The surface this nanobody covers on Eubacterium thioredoxin runs from the active-site tryptophan and cysteine, across neighbouring loops with exposed backbone, to a helical patch rich in acidic residues.

Target sequence: MAVVKVDKTNFDEVVLNNDKPVIVDFWASWCGPCKMLSPVMEEVAAENDTFVVASLNVDDSMDIAQEYAVTNIPCLVVFKDGAEVNRSIGVISKEEVVALV

Starting nanobody: QVQLVETGGGSVQAGDSLTLSCAASERINSLDVIGWYRQVPGKEREPVAALPVATGSTNYADSVEGRFTISRDNAKNTMYLRMSSLKPEDTAVYYCAAAKLRGPSYYTLYWGQGTQVTVSS

Modelled complex:
Amino acid sequence: MAVVKVDKTNFDEVVLNNDKPVIVDFWASWCGPCKMLSPVMEEVAAENDTFVVASLNVDDSMDIAQEYAVTNIPCLVVFKDGAEVNRSIGVISKEEVVALV
Amino acid sequence: QVQLVETGGGSVQAGDSLTLSCAASERINSLDVIGWYRQVPGKEREPVAALPVATGSTNYADSVEGRFTISRDNAKNTMYLRMSSLKPEDTAVYYCAAAKLRGPSYYTLYWGQGTQVTVSS
Repeated sequence: MAVVKVDKTNFDEVVLNNDKPVIVDFWASWCGPCKMLSPVMEEVAAENDTFVVASLNVDDSMDIAQEYAVTNIPCLVVFKDGAEVNRSIGVISKEEVVALV
Repeated sequence: QVQLVETGGGSVQAGDSLTLSCAASERINSLDVIGWYRQVPGKEREPVAALPVATGSTNYADSVEGRFTISRDNAKNTMYLRMSSLKPEDTAVYYCAAAKLRGPSYYTLYWGQGTQVTVSS
């Protein structure tokens, strides 16, 4: 599958109301470490169909980032049944990303 | 832990100028990016101005370019937003912001509490 871009217009549908687990990558365009993680997340999405990989640009959706207390980027937050169940801060490996879910 | 405190907000008339200040609890040169965001009532917080500390290459939102200037005074540990030719649509809560790179892998984000700017027509 491909990484799904999310913002305030689709976050509820894609992330909160999804029957599958969803991992959300909180990032910003000026964030070098975020850009290092992005290709890892693209690979995870392409290789897995049991969960959804989403991305959220904090500069476009700061209120959502604040609601989930994202104070470090990149931040991966895992949602199941509309609730946060896990999170990770910083660049991690593909294997570590899959293990979060 | 970096604390940021904004001052200088208030009510002004369209066409006026206003300068916001943001005092930092540590040296500006220890931060990697400094900037200003604003939140118009009922809308998302949006970037206004950014200053990467190492390069000094300022960036502005299209809606404020040519009217707003971000700057800093390293000796006072203070960043500024000089706002000129203010319009009613600039009415918002303004937040100063900073980011600090932590090792090779992530940024920590810091926010001020916000200061209200109201521009009357």

Every structure here is computed, and every verdict on binding is derived from those models, without any measurement. Numbering is sequential along each chain, with no antibody scheme applied. Each mutant is built on the baseline, the best design so far, and compared with it.

Is there any binding benefit from Val33→Ile, in the binder's CDR1?

Result: Yes, a predicted benefit. Valine only grazes target Trp30, whereas isoleucine packs against it. The extra carbon probably closes a gap beside the ring. This mutant becomes the baseline.

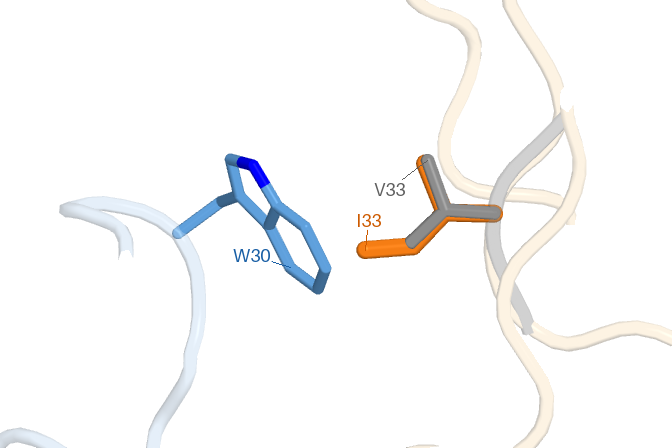
Val33→Ile beside target Trp30, with the old side chain gray, the new one orange and target residues blue. The close-ups each come from a single predicted structure, whose polar contacts are dashed; the text counts only contacts that most of the models share.

Can Tyr107→Val, in CDR3, be regarded as beneficial?

Result: No, it is predicted to be detrimental. Valine keeps tyrosine's packing on target Trp30, Cys31 and Pro33 and its backbone hydrogen bond to target Ile73. However, binder Tyr106 loses target Gly90, and binder Leu109 loses target Thr71. The short, branched side chain may reseat the loop.

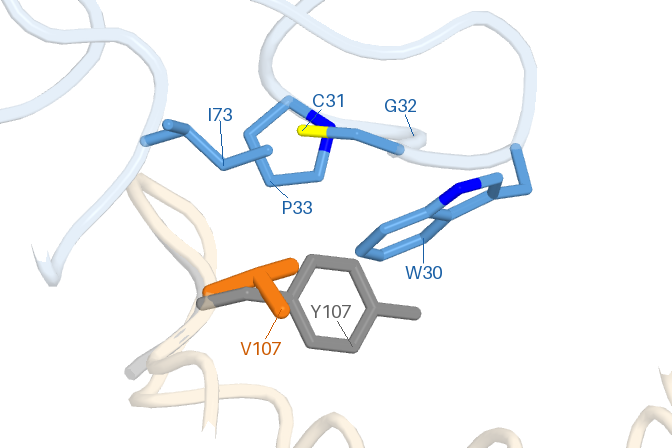
Tyr107→Val with target Trp30, Cys31, Pro33 and Ile73.

Is it correct to say that Tyr107→Leu outperforms the baseline?

Result: Yes, it is predicted to bind better. Leucine retains target Trp30, Cys31 and the Ile73 backbone bond, though not Pro33. In the framework, binder Glu44 gains packing on target Ser61 and a hydrogen bond to the target Met62 backbone. Perhaps a compact hydrophobic group lets the whole nanobody settle better. The baseline now carries Ile33 and Leu107.

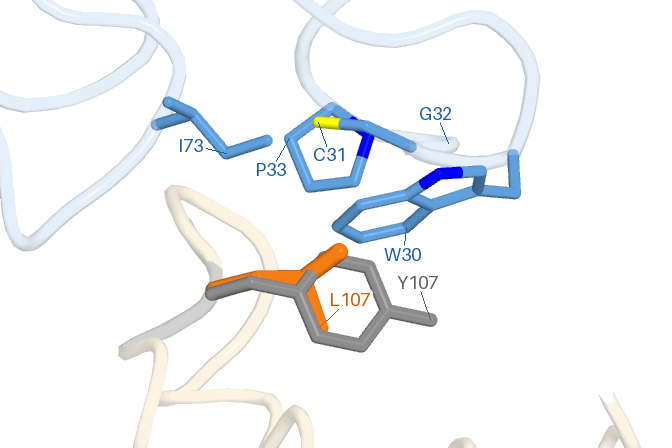
Tyr107→Leu with target Trp30, Cys31, Pro33 and Ile73.

Is Ser105→Leu, in CDR3, a neutral change?

Result: No, predicted binding worsens. Serine hydrogen-bonds to the target Val91 backbone through both its own backbone and its hydroxyl. Leucine keeps the backbone bond but trades the hydroxyl's bond for packing on Val91. A greasy group may be ill suited to this exposed polar backbone.

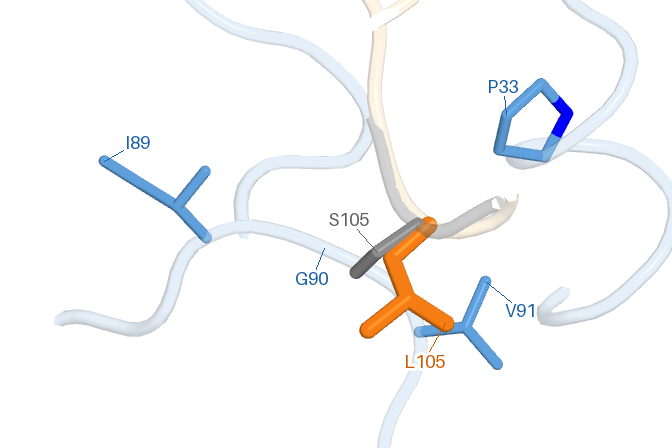
Ser105→Leu with target Ile89, Gly90 and Val91.

Better, worse or a tie: where does Ser105→Asp belong?

Result: A predicted tie, so serine stays. Aspartate also keeps the backbone bond to target Val91 and replaces the side-chain bond with packing. Losing the hydroxyl therefore cannot alone explain leucine's result; being small and polar may matter more.

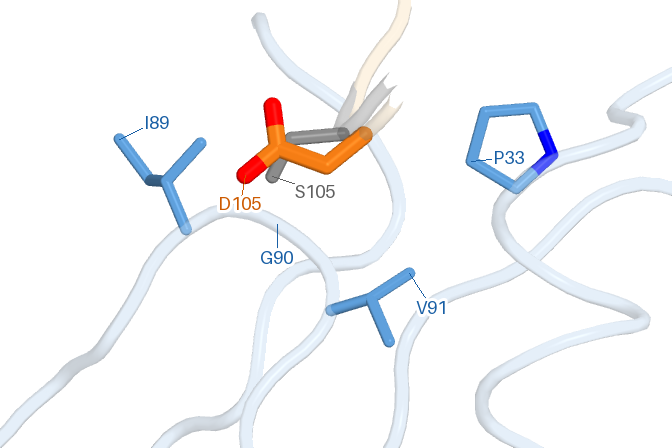
Ser105→Asp with target Ile89, Gly90 and Val91.

Does binding gain anything from Ala99→Trp, in CDR3?

Result: No, it is a large predicted liability. Alanine packs on target Trp30. Tryptophan also reaches target Val58 and Ile73, and binder Leu109 picks up target Met62. Yet binder Tyr37 stops packing on target Asp59, and binder Glu44 loses target Ser61 and Met62. The bulky ring probably wedges the framework out of place.

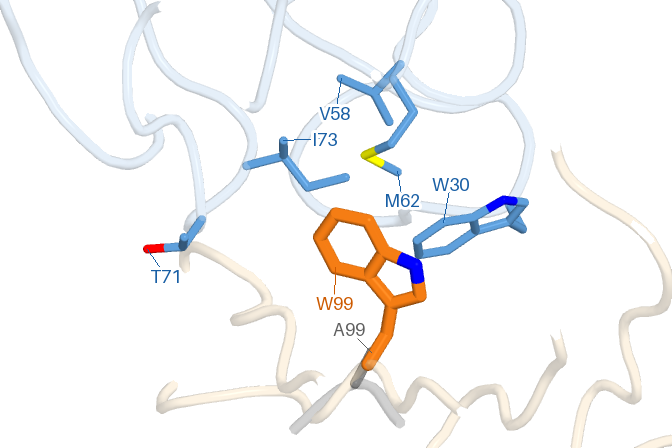
Ala99→Trp with target Trp30, Val58 and Ile73.

Can we call Pro104→Gly, in CDR3, beneficial?

Result: No, it is predicted to be inconsequential, and proline stays. Both residues merely brush target Pro33 and Met36. Binder Ala99 loses target Trp30, and binder Ser105 loses its side-chain bond to target Val91, without evident cost. Proline's rigidity seems dispensable.

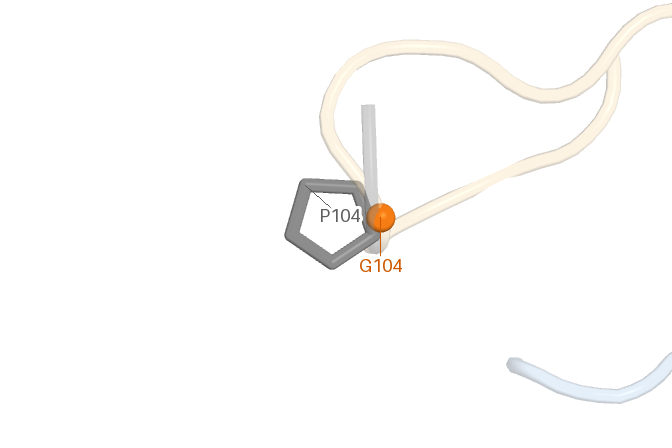
Pro104→Gly, with no target residue near enough to be drawn.

Would it be correct to say that Leu107→Ile beats the baseline?

Result: No, it underperforms by a wide predicted margin. Isoleucine keeps leucine's contacts and adds packing on target Pro33 and Ile73. But binder Tyr37 loses target Met62, and binder Glu44 loses target Ser61 and Met62. Like valine, isoleucine branches right beside the backbone, which may be the wrong shape here.

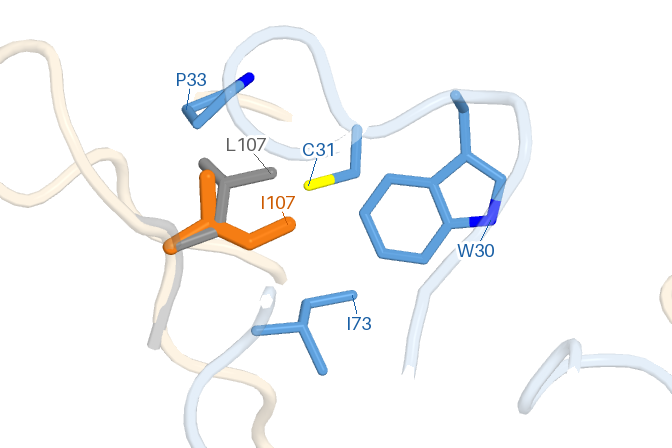
Leu107→Ile with target Trp30, Cys31, Pro33 and Ile73.

Is Tyr106→Phe, in CDR3, neutral as far as binding goes?

Result: No, it is detrimental in the model. Both rings pack on target Asn72, Ile89 and Gly90. The missing hydroxyl appears to matter, but the contacts do not show why.

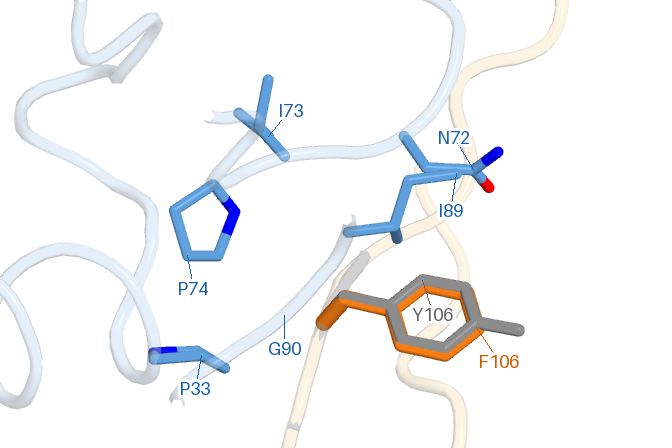
Tyr106→Phe with target Asn72, Ile89 and Gly90.

How should we tag Pro104→Leu: better, worse or tie?

Result: Better, by prediction. Leucine, like proline, makes only glancing contact with target Pro33 and Met36, so the contacts leave the gain unexplained. Since glycine tied, simply removing proline seems insufficient. Leu104 joins Ile33 and Leu107 in the baseline.

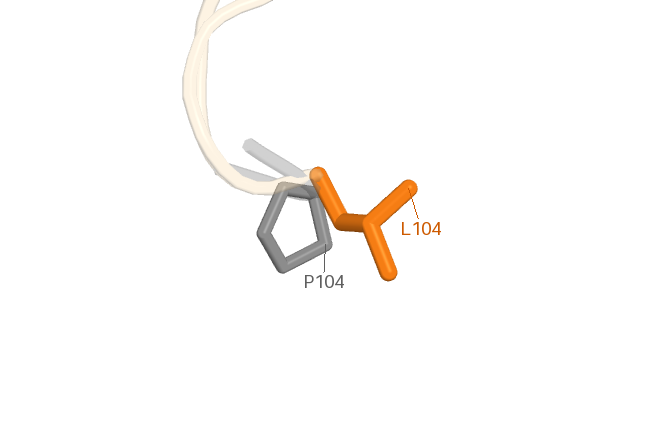
Pro104→Leu, with no target residue near enough to be drawn.

Is there any benefit from Leu107→Ala?

Result: None; predicted binding is far worse. In this baseline leucine packs on target Trp30, Cys31 and Pro33. Alanine keeps only Trp30 and the backbone bond to target Ile73, probably leaving a hollow.

The framework contacts also rearrange. Binder Gln39 and Arg45 gain polar contacts with target Asp63, and Arg45 with target Gln66. Binder Glu44 loses its salt bridge to target Lys8 and its hold on target Ser61 and Met62.

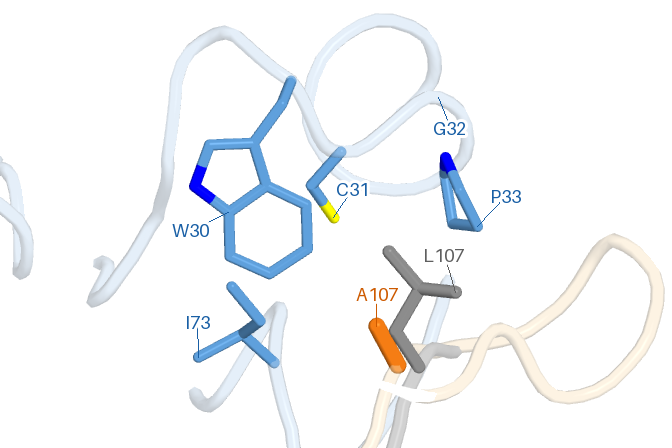
Leu107→Ala with target Trp30, Cys31, Pro33 and Ile73.

Can Leu101→Tyr, in CDR3, be considered helpful for engaging the target?

Result: No, it is predicted to be strongly detrimental. Tyrosine packs on target Pro33 as leucine does, but binder Tyr37 loses target Met62, and binder Glu44 loses target Ser61 and Met62. Accommodating the ring may tilt the binder.

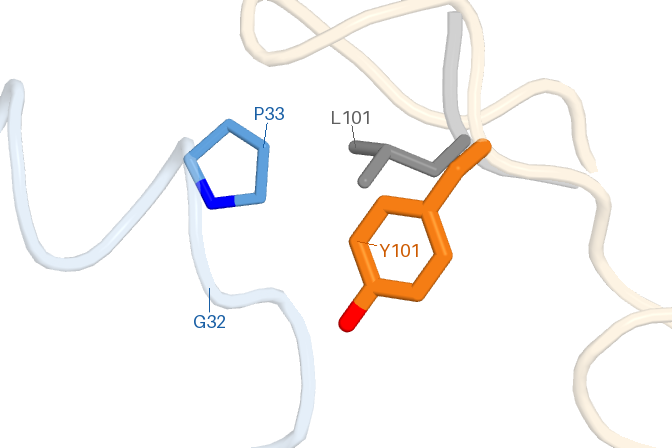
Leu101→Tyr with target Gly32 and Pro33.

Is it fair to say that Leu101→Phe outperforms the baseline?

Result: No, it falls far below in predicted binding. Phenylalanine gives up target Pro33 and finds no stable partner. Binder Leu107 gains packing on target Ile73, but binder Glu44 loses target Ser61 and its bonds to the target Met62 and Asp63 backbone. Both aromatics fare badly, suggesting that the trouble is the ring itself.

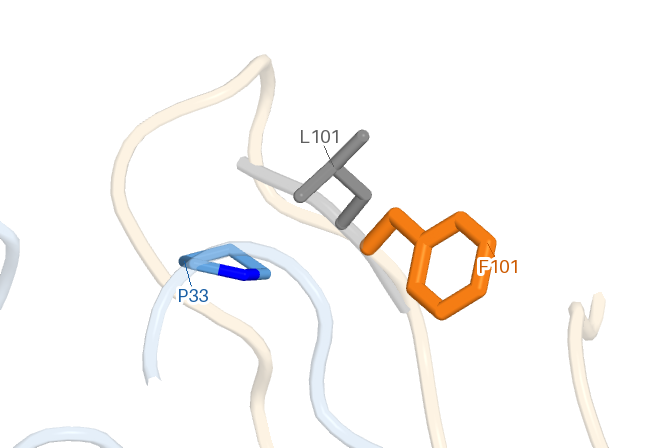
Leu101→Phe with target Pro33.

Is Tyr106→Asn a neutral change?

Result: No, the predicted harm is large. Asparagine still touches target Ile89, but exchanges packing on target Asn72 and Gly90 for a hydrogen bond to Asn72. Binder Arg45 gains a bond to target Gln66 and binder Thr108 packs on target Asn72, while binder Glu44 loses its bonds to target Lys8, Met62 and Asp63. A small amide apparently cannot replace the ring's broad surface.

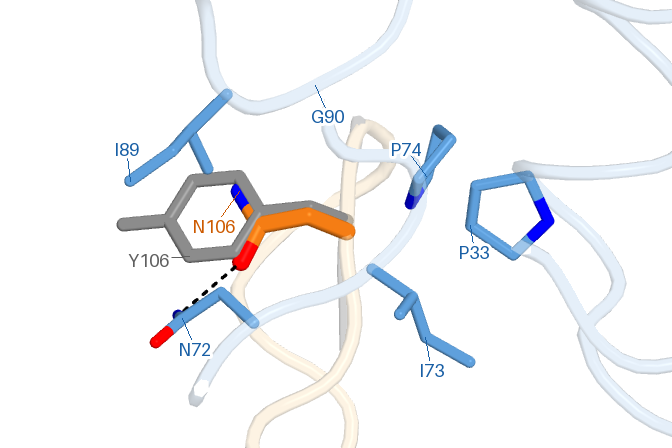
Tyr106→Asn with target Asn72, Ile89 and Gly90.

Which label fits Thr108→Asp, in CDR3: better, worse or tie?

Result: Tie, in the model, so threonine stays. Either side chain hydrogen-bonds to target Asn72, although binder Leu107 loses target Pro33 in the mutant. The added charge seems tolerable with that bond intact.

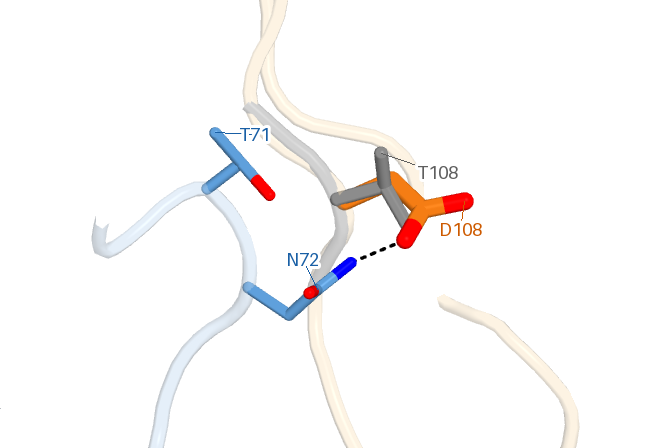
Thr108→Asp with target Thr71 and Asn72.

Does Leu109→Asn, in CDR3, bring any binding benefit?

Result: None; it is a severe predicted liability. Leucine packs on target Trp30, Thr71 and Ile73 and pairs its backbone with Thr71. The mutant cannot be placed reliably on the target, so its contacts are unknown. Putting a polar amide into this largely hydrophobic spot plausibly removes an anchor.

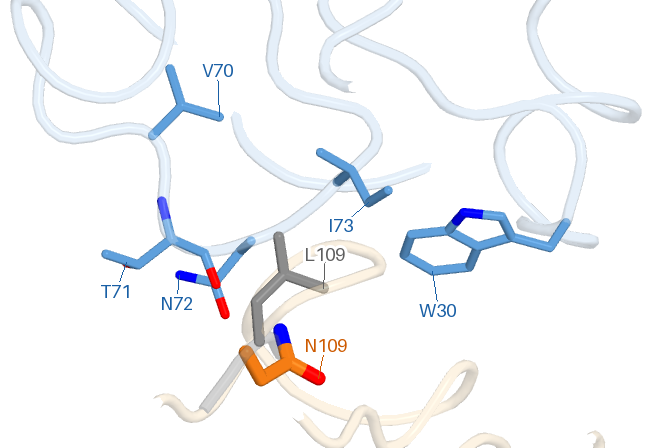
Leu109→Asn laid onto the baseline's pose, with target Trp30, Thr71 and Ile73.

Can Leu107→Phe be regarded as beneficial?

Result: No, it is computed to be detrimental. Phenylalanine preserves the packing on target Trp30, Cys31 and Pro33 and the backbone bond to target Ile73, so the contacts offer no explanation. As with the original tyrosine, a flat ring may fit less well than leucine.

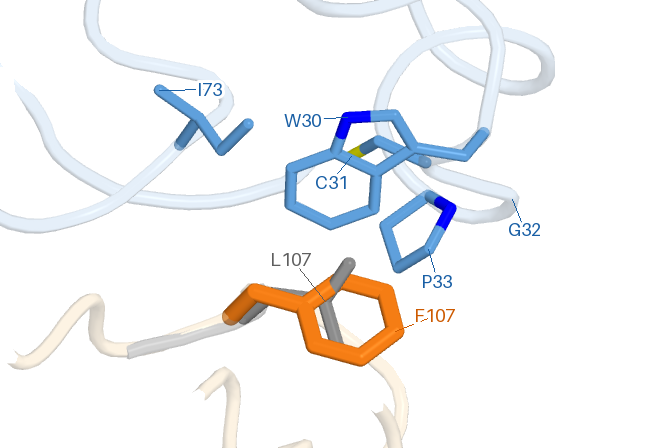
Leu107→Phe with target Trp30, Cys31, Pro33 and Ile73.

The best design overall combines Val33→Ile, Tyr107→Leu and Pro104→Leu. It is predicted to bind far better than the starting nanobody, and its interface is modelled with confidence.

Final sequence: QVQLVETGGGSVQAGDSLTLSCAASERINSLDIIGWYRQVPGKEREPVAALPVATGSTNYADSVEGRFTISRDNAKNTMYLRMSSLKPEDTAVYYCAAAKLRGLSYLTLYWGQGTQVTVSS

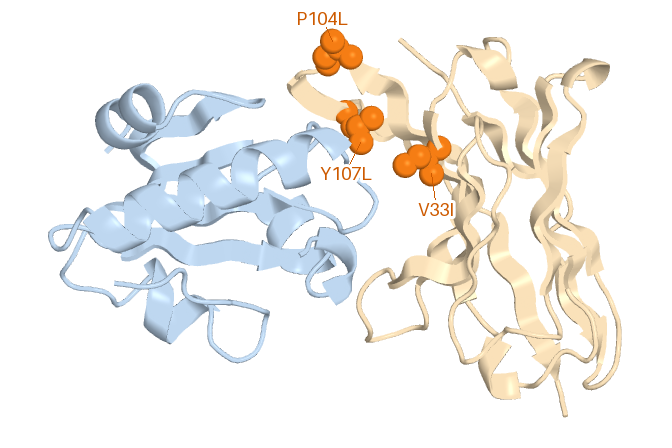
The whole final complex, with the target pale blue, the binder pale orange and side chains that differ from the start as orange spheres.

So what does this target want? The predictions favor a close hydrophobic fit around target Trp30, supplied by binder Ile33, a small Ala99, Leu107 and Leu109. Binder position 107 is particular about shape: leucine does better than alanine, aromatics or side chains branched next to the backbone. Leucine is also favored at binder position 101, against target Pro33, and at 104, for reasons the contacts do not reveal.

Along the target's loops, the models favor Tyr106, hydroxyl included, over target Asn72, Ile89 and Gly90, with small polar residues at binder positions 105 and 108. The backbones of binder residues 105, 107 and 109 pair with target Val91, Ile73 and Thr71, respectively. Framework residues Tyr37, Glu44, Arg45, Pro47 and Trp111 cover the patch from target Asp59 to Asp63, with Glu44 also reaching target Lys8.

The predictions argue against bulk at binder position 99, aromatics at 101, leucine at 105 and asparagine at 106 or 109. They also caution against judging an edit by its local contacts alone, since several of the largest losses come with a looser framework grip some distance away.